Student: The target is argininosuccinate synthase from Pseudonocardiaceae: MNEAEFCLRAVQANALVPAHANEVWCPATAFVGSDADQVVITFDQGVPVAIDGETVTMLQAVQELNWRVGGRHQPGARTLIAAHRKLEAVTIEPDLLAFKRRIERRWAELVEDGQWAAPLREALDAFITTSQEQVTGEVRLDLRDRLSPAA

The starting binder is a nanobody, numbered sequentially along its chain: QVQLQESGGGLVQAGGSLRLSCAASGRTFSILAMGWFRQAPGKEREFVATVAWRIGETVYADFVKGRFTLSRDNAKNMVYLQMNSLKPEDTAVYYCGAMVVVSDSRRAENYDYWGQGTQVTVSS

This is the structural model for those sequences.
């Protein structure tokens, strides 16, 4: 599994992977941040494909948002997850979404325990991927409201 | 572009009912949420109700307390607001809004398209 695939899996699972586990896989560089106050993120079946109308790859999306949001603790991944959760809330049926939220927790536990090759993790990936079929649309985030002074 | 047209407003006595309609046309495939807001003279647009367009999930303002019901008809690109047990304080211009870029659906500034409004007047 390459870095871009890992980052995508984590975003679709709405999971922040520990920095020691994803330092190479999902860029988490500390940034000063820009003065941008909003961002629009486009998803296609749960994949981030554009930022403010400009086409991006998965890694480009993470890096661009790292730069714009700034701060510590994976600002790009956190921003993508926040946007992704908002889009899911209006595109995935409530019963499916509620169950997916439980699946996300289990997925995160397996990854945190270093069980990357576990058959259960692969099965959860398949569920998560299927859940993303209808997760297409654009999300606007107000970066000033999300940039709390409390780190 | 999305175009919205409200109808169904009017004058009703307290305790009465009205059903508002909003017809959406144009690029309706891009709609992610539809909502009703109201504006009394001298006040800002106040959130009333919204529906996640593709899944039918609804959210209501606290003051609604079960008196209003939002429904949709995706085949006709329509949303409806059934308003029961109307009170004089419900008097306002009611606006239909469409959200094509997902954001907080309770805030009027996050809606991208608006209808012209329909007047609802509730007499004592």
């Amino acid at each position: 599994m390459n870095e871009a695939e890992f980052c995508l899996r984590a975003v679709q699972a709405n999971a922040l992977v520990p920095a020691h586990a994803n330092e190479v896989w999902c860029p988490a560089t500390a940034f000063v941040g820009s003065d941008a106050d909003q961002v629009v993120i486009t998803f296609d079946q749960g994949v981030p494909v554009a930022i403010d109308g400009e086409t991006v790859t998965m890694l480009q999306a993470v890096q661009e948002l790292n730069w714009r949001v700034g701060g510590r603790h994976q600002p790009g991944a956190r921003t993508l997850i926040a946007a992704h959760r908002k889009l899911e809330a209006v595109t995935i049926e409530p019963d499916l979404l509620a169950f997916k939220r439980r699946i996300e927790r289990r997925w995160a536990e397996l990854v945190e325990d270093g069980q990357w090759a576990a058959p259960l993790r692969e099965a959860l990936d398949a569920f998560i991927t299927t859940s993303q079929e209808q997760v297409t649309g654009e999300v606007r985030l107000d970066l000033r409201d999300r940039l709390s002074p409390a780190a | 572009q999305v175009q919205l047209q409200e109808s169904g407003g009017g004058l009703v006595q307290a305790g009465g009912s009205l059903r508002l309609s909003c017809a959406a046309s144009g690029r309706t495939f891009s709609i992610l949420a539809m909502g009703w807001f109201r504006q009394a003279p001298g006040k800002e647009r106040e959130f009333v109700a919204t529906v996640a367009w593709r899944i039918g999930e609804t959210v209501y303002a606290d003051f609604v307390k079960g008196r209003f019901t939002l429904s949709r008809d995706n085949a006709k690109n329509m949303v409806y607001l059934q308003m029961n047990s109307l009170k004089p304080e419900d008097t306002a211009v009611y606006y239909c809004g469409a959200m094509v870029v997902v954001s907080d659906s309770r805030r009027a500034e996050n809606y991208d398209y608006w209808g012209q409004g329909t007047q609802v007047t509730v007499s004592s």

How does it sit?

Tutor: In the binder's CDR2, A52 rests on the target's helical V90, I55 covers V90 through E93, and E57 meets P94. Binder R54 hydrogen-bonds to the backbone of target Q134 and T136. In CDR3, V101 lies along the target's E138–R140 strand, while V102 contacts K86, V90 and V139 and pairs backbone to backbone with E138 and R140. All structures and binding effects here are computed and would need experimental testing.

Student: What happens with I55→N and S103→R in the binder?

Tutor: The pair scores below the parent sequence, our best design so far. No reliable pose emerges. Asparagine may suit target V90 and I92 poorly, and arginine brings positive charge near target R140.

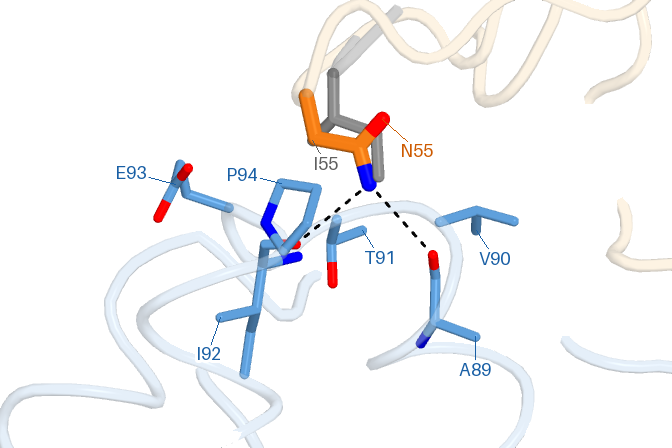
I55→N beside target A89–P94, with the old side chain gray, the new one orange and target residues blue. Each close-up shows one of several predicted models, with close polar atoms joined by dashes; the discussion ignores those that don't recur across predictions.

Student: And I55→V with R107→Y?

Tutor: This step is predicted to be damaging. Valine shortens the side chain covering target V90–E93, while binder R107 has no consistent contact to lose. Without a dependable pose, the cause stays open.

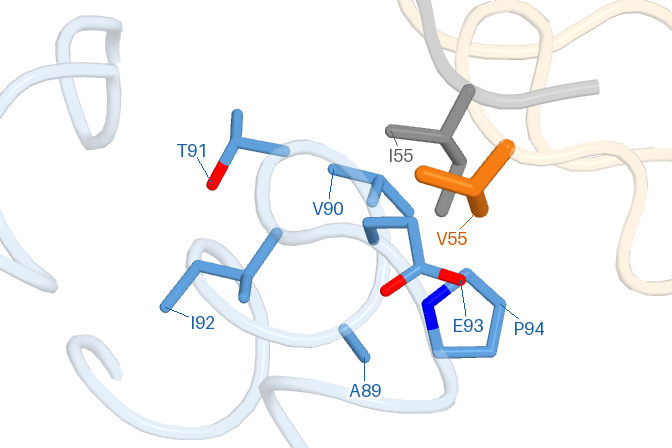
I55→V beside target A89–P94.

Student: How about L32→F, R54→L and V101→L?

Tutor: They score below the parent sequence, and the binder's placement becomes uncertain. Leucine's side chain cannot hydrogen-bond to target Q134 and T136. The other substitutions add bulk where CDR1 grazes target L87 and CDR3 meets the strand.

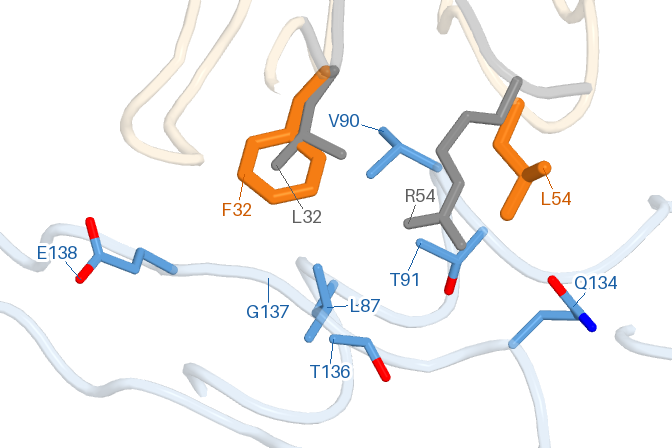
R54→L and L32→F, overlaid on the parent pose, near target L87, V90, Q134 and T136.

Student: What about I55→G, N110→L and D112→L?

Tutor: The prediction is that they are damaging, with no clear pose. Glycine removes the side chain lying on target V90–E93, and the leucines replace polar groups at the fringe of target R140.

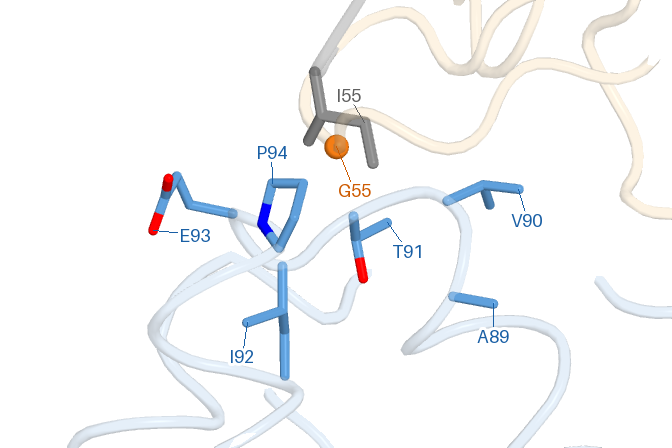
I55→G beside target A89–P94.

Student: Suppose I55→G and N110→L come with V101→L instead?

Tutor: That also scores below the parent sequence and has no settled placement. Binder D112 is intact, so its loss cannot explain both results. Lost packing on target V90 and I92 is plausible, though glycine never appears alone.

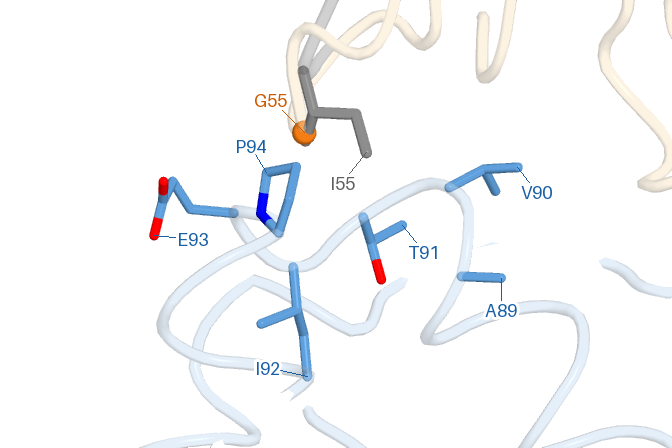
I55→G, from this combination, near target V90, T91 and I92.

Student: What do R54→L and S103→G do?

Tutor: They are predicted to be damaging, and the model cannot place the binder reliably. The donor to the target's Q134 and T136 backbone is gone, and glycine may loosen CDR3 beside its strand pairing.

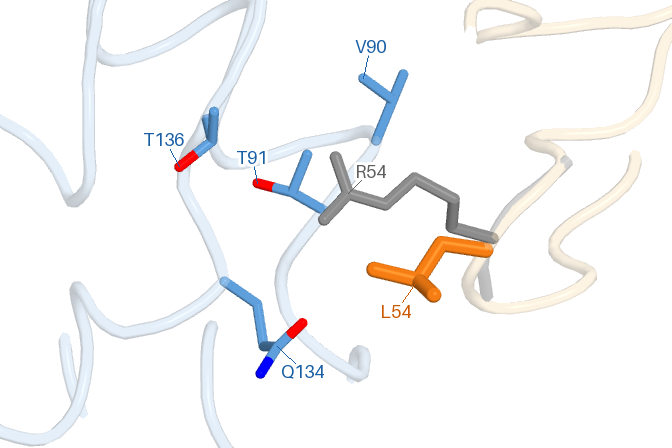
R54→L, overlaid on the parent pose, near target Q134 and T136.

Student: And R54→E with N110→Y?

Tutor: This variant scores below the parent sequence, without a trustworthy pose. Glutamate cannot donate to backbone carbonyls, as arginine presumably does at target Q134 and T136. Tyrosine's bulk near target R140 could also matter.

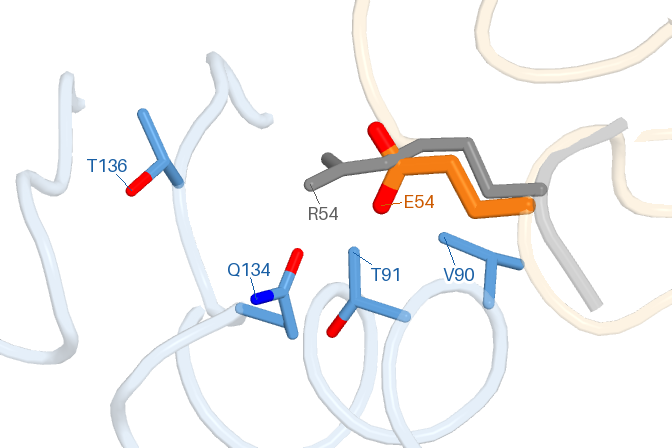
R54→E, overlaid on the parent pose, near target Q134 and T136.

Student: How do L32→I and R54→H fare?

Tutor: They are predicted to be damaging, leaving the pose unresolved. Histidine can donate hydrogen bonds but may fall short of target Q134 and T136. Isoleucine meanwhile changes the branching near target L87.

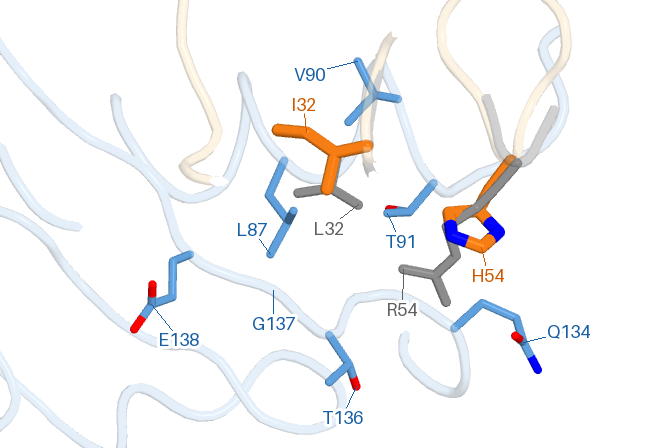
R54→H and L32→I, overlaid on the parent pose, near target L87, Q134 and T136.

Student: What about E57→R, E109→Y and N110→S?

Tutor: The set scores below the parent sequence, so we keep the starting design. The charge beside target P94 reverses, while binder E109 and N110 have little or no contact to lose. With no firm pose, the contacts offer no explanation.

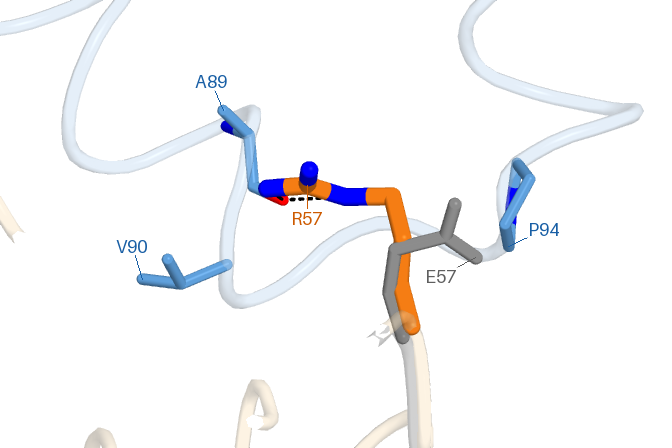
E57→R near target A89, V90 and P94.

Student: And E57→T, V102→L and S105→A?

Tutor: These are predicted to be strongly advantageous, and all three enter the parent sequence. L102 keeps valine's contacts and backbone pairing and also reaches target L87. Binder L32 now settles on L87 too, and V101 gains target V40. T57 only brushes target P94, and position 105 still makes no lasting contact. Fuller hydrophobic packing around L102 is a likely reason, but no substitution is isolated.

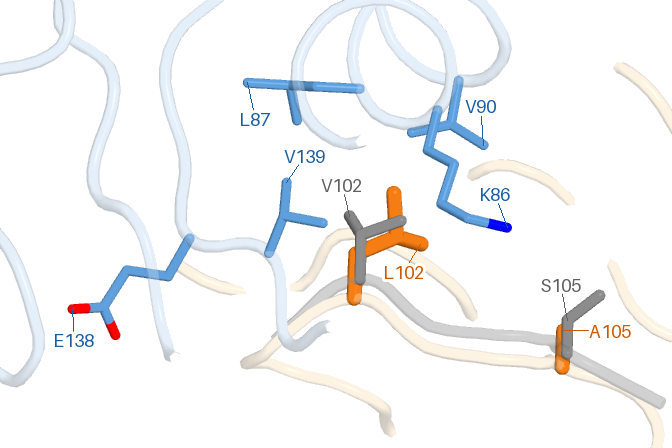
V102→L and S105→A, with target K86, L87, V90, E138 and V139.

Student: From there, what do I55→V, T57→K and L102→V do?

Tutor: They score far below the new parent sequence, and no convincing pose remains. Valine at 102 presumably gives up target L87 again. Position 55 also shrinks, and lysine adds charge beside target P94.

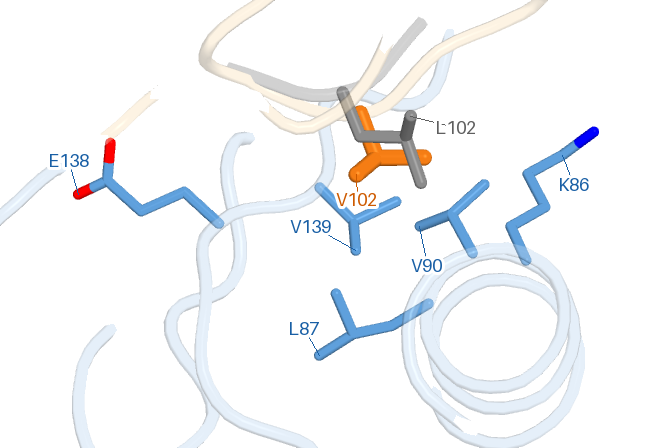
L102→V near target K86, L87, V90 and V139.

Student: How about L32→Y with I55→R?

Tutor: The pair is predicted to be severely damaging, with the placement in doubt. Tyrosine may crowd target L87, where leucine fits, and arginine puts charge on the largely nonpolar V90–I92 patch.

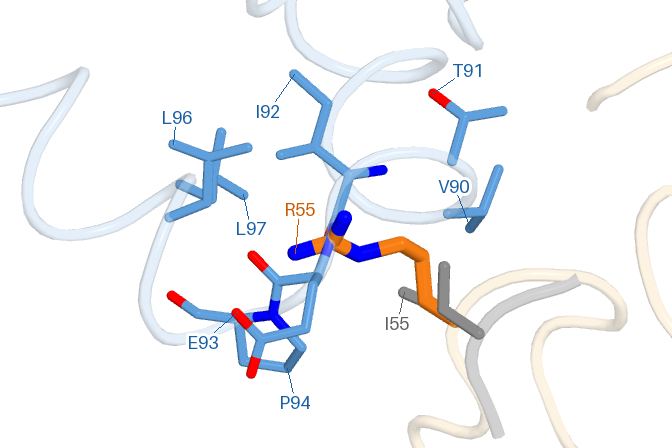
I55→R, overlaid on the parent pose, near target V90–P94, L96 and L97.

Student: And I55→V, V101→L and L102→F?

Tutor: This step scores far below the parent sequence, though it yields a pose. V55 keeps target V90–I92, but L101 loses V139, and F102 loses both L87 and V139 while retaining its backbone pairing.

Binder S103 and N110 gain hydrogen bonds with target R140, and D112 forms a salt bridge to it. These gains apparently cannot offset the lost packing, which suggests that fit matters more than bulk here.

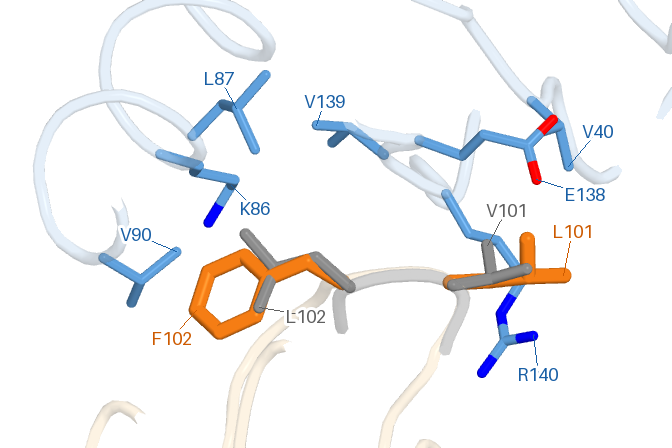
L102→F and V101→L among target V40, K86, L87, V90 and E138–R140.

Student: What happens with I55→Y and L102→K?

Tutor: They are predicted to be very damaging, and no dependable pose forms. Lysine brings positive charge to target L87, V90 and V139, right beside K86. Tyrosine may be too large for the spot against target V90–I92.

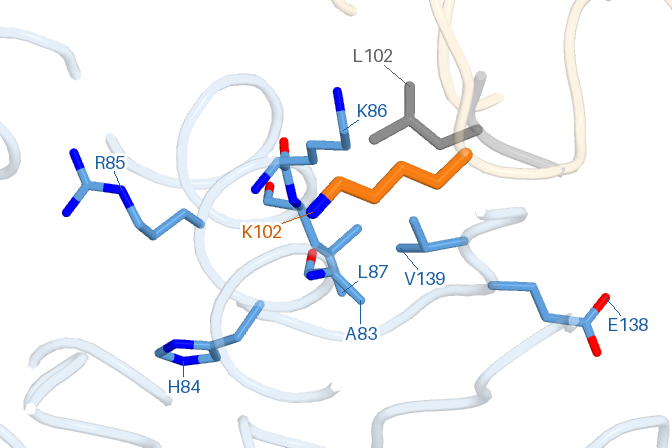
L102→K, overlaid on the parent pose, near target A83–L87, E138 and V139.

Student: What about I55→K, V101→Y and S103→T?

Tutor: The variant falls far below the parent sequence and cannot be placed with confidence. Lysine may disrupt packing on target V90–I92, and tyrosine may crowd V40 and the strand. Threonine is a milder change at the edge of target R140.

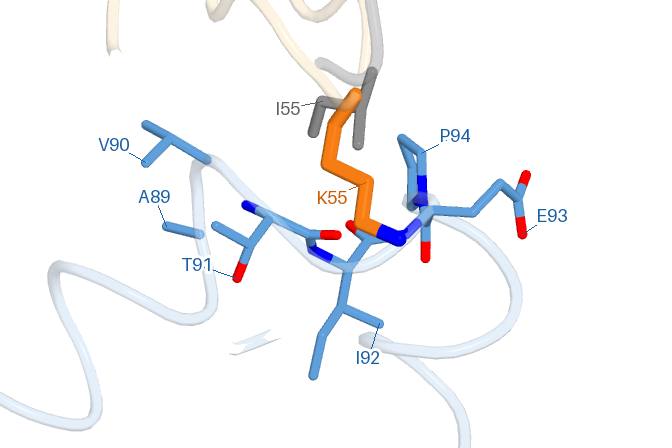
I55→K, overlaid on the parent pose, beside target A89–P94.

Student: And L32→Y with V101→N?

Tutor: These are predicted to be heavily damaging, again without a clear pose, so the parent sequence stays. Both replace aliphatic side chains, one on target L87 and the other against V40 and the strand. Crowding or poorly satisfied polar groups could be responsible.

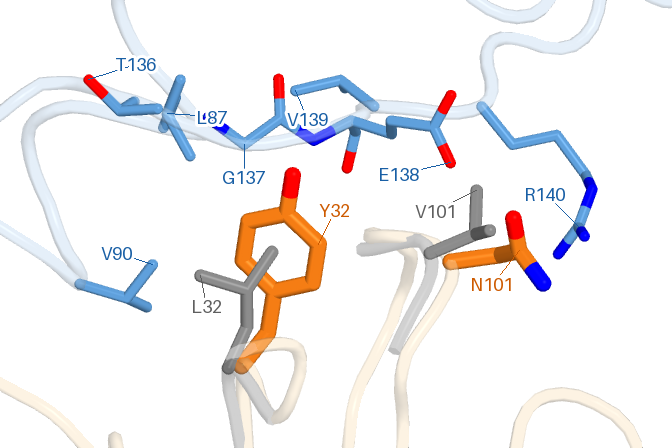
L32→Y and V101→N, overlaid on the parent pose, near target L87, V90 and T136–R140.

Student: How do S30→T and A33→L fare?

Tutor: They score far above the parent sequence, and both are kept. Neither original residue has a consistent target contact. T30 still has none, but L33 reaches target V90, joining binder A52, I55 and L102 around it. That added packing probably explains the gain, although the two substitutions are not separated.

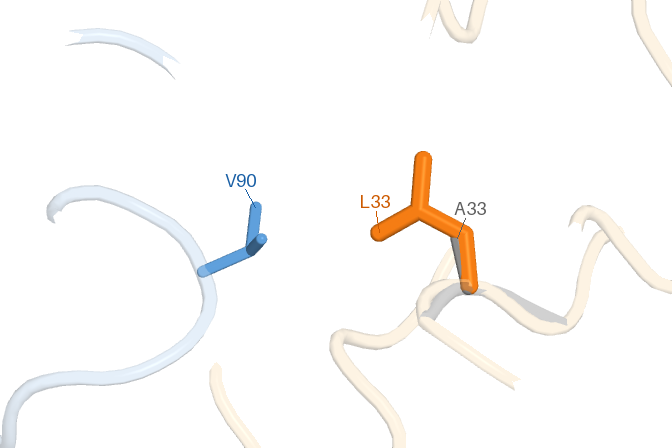
A33→L beside target V90.

Student: Which design is best overall?

Tutor: The one carrying S30→T, A33→L, E57→T, V102→L and S105→A, which scores far above the start and has a confidently predicted interface: QVQLQESGGGLVQAGGSLRLSCAASGRTFTILLMGWFRQAPGKEREFVATVAWRIGTTVYADFVKGRFTLSRDNAKNMVYLQMNSLKPEDTAVYYCGAMVVLSDARRAENYDYWGQGTQVTVSS

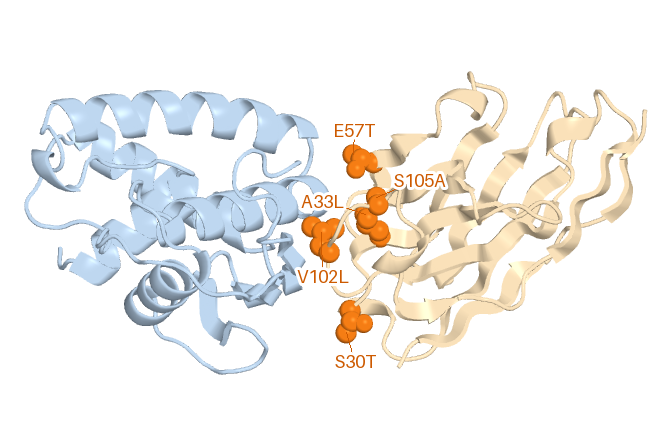
The final complex, with the target pale blue, the binder pale orange and side chains that differ from the start as orange spheres.

Student: So what does this target want from a binder?

Tutor: The predictions favor aliphatic side chains fitted around target L87 and V90. That means binder L32 on L87, L33 and A52 on V90, and I55 across V90–I92. In CDR3, they favor a compact V101 against target V40 and the strand, and L102 reaching K86, L87, V90 and V139 while its backbone pairs with E138 and R140.

At the edge, they favor the long donor R54, which in the final model rests on target T91 and bonds to the backbone of T136. Binder T57 lies against target P94.

They disfavor aromatic bulk at binder positions 32, 55, 101 and 102, charged or polar groups in that hydrophobic cluster, shrinking I55 or L102, replacing R54, and trading packing for polar bonds to target R140. Every step changes several residues, so these preferences remain inferences from combinations.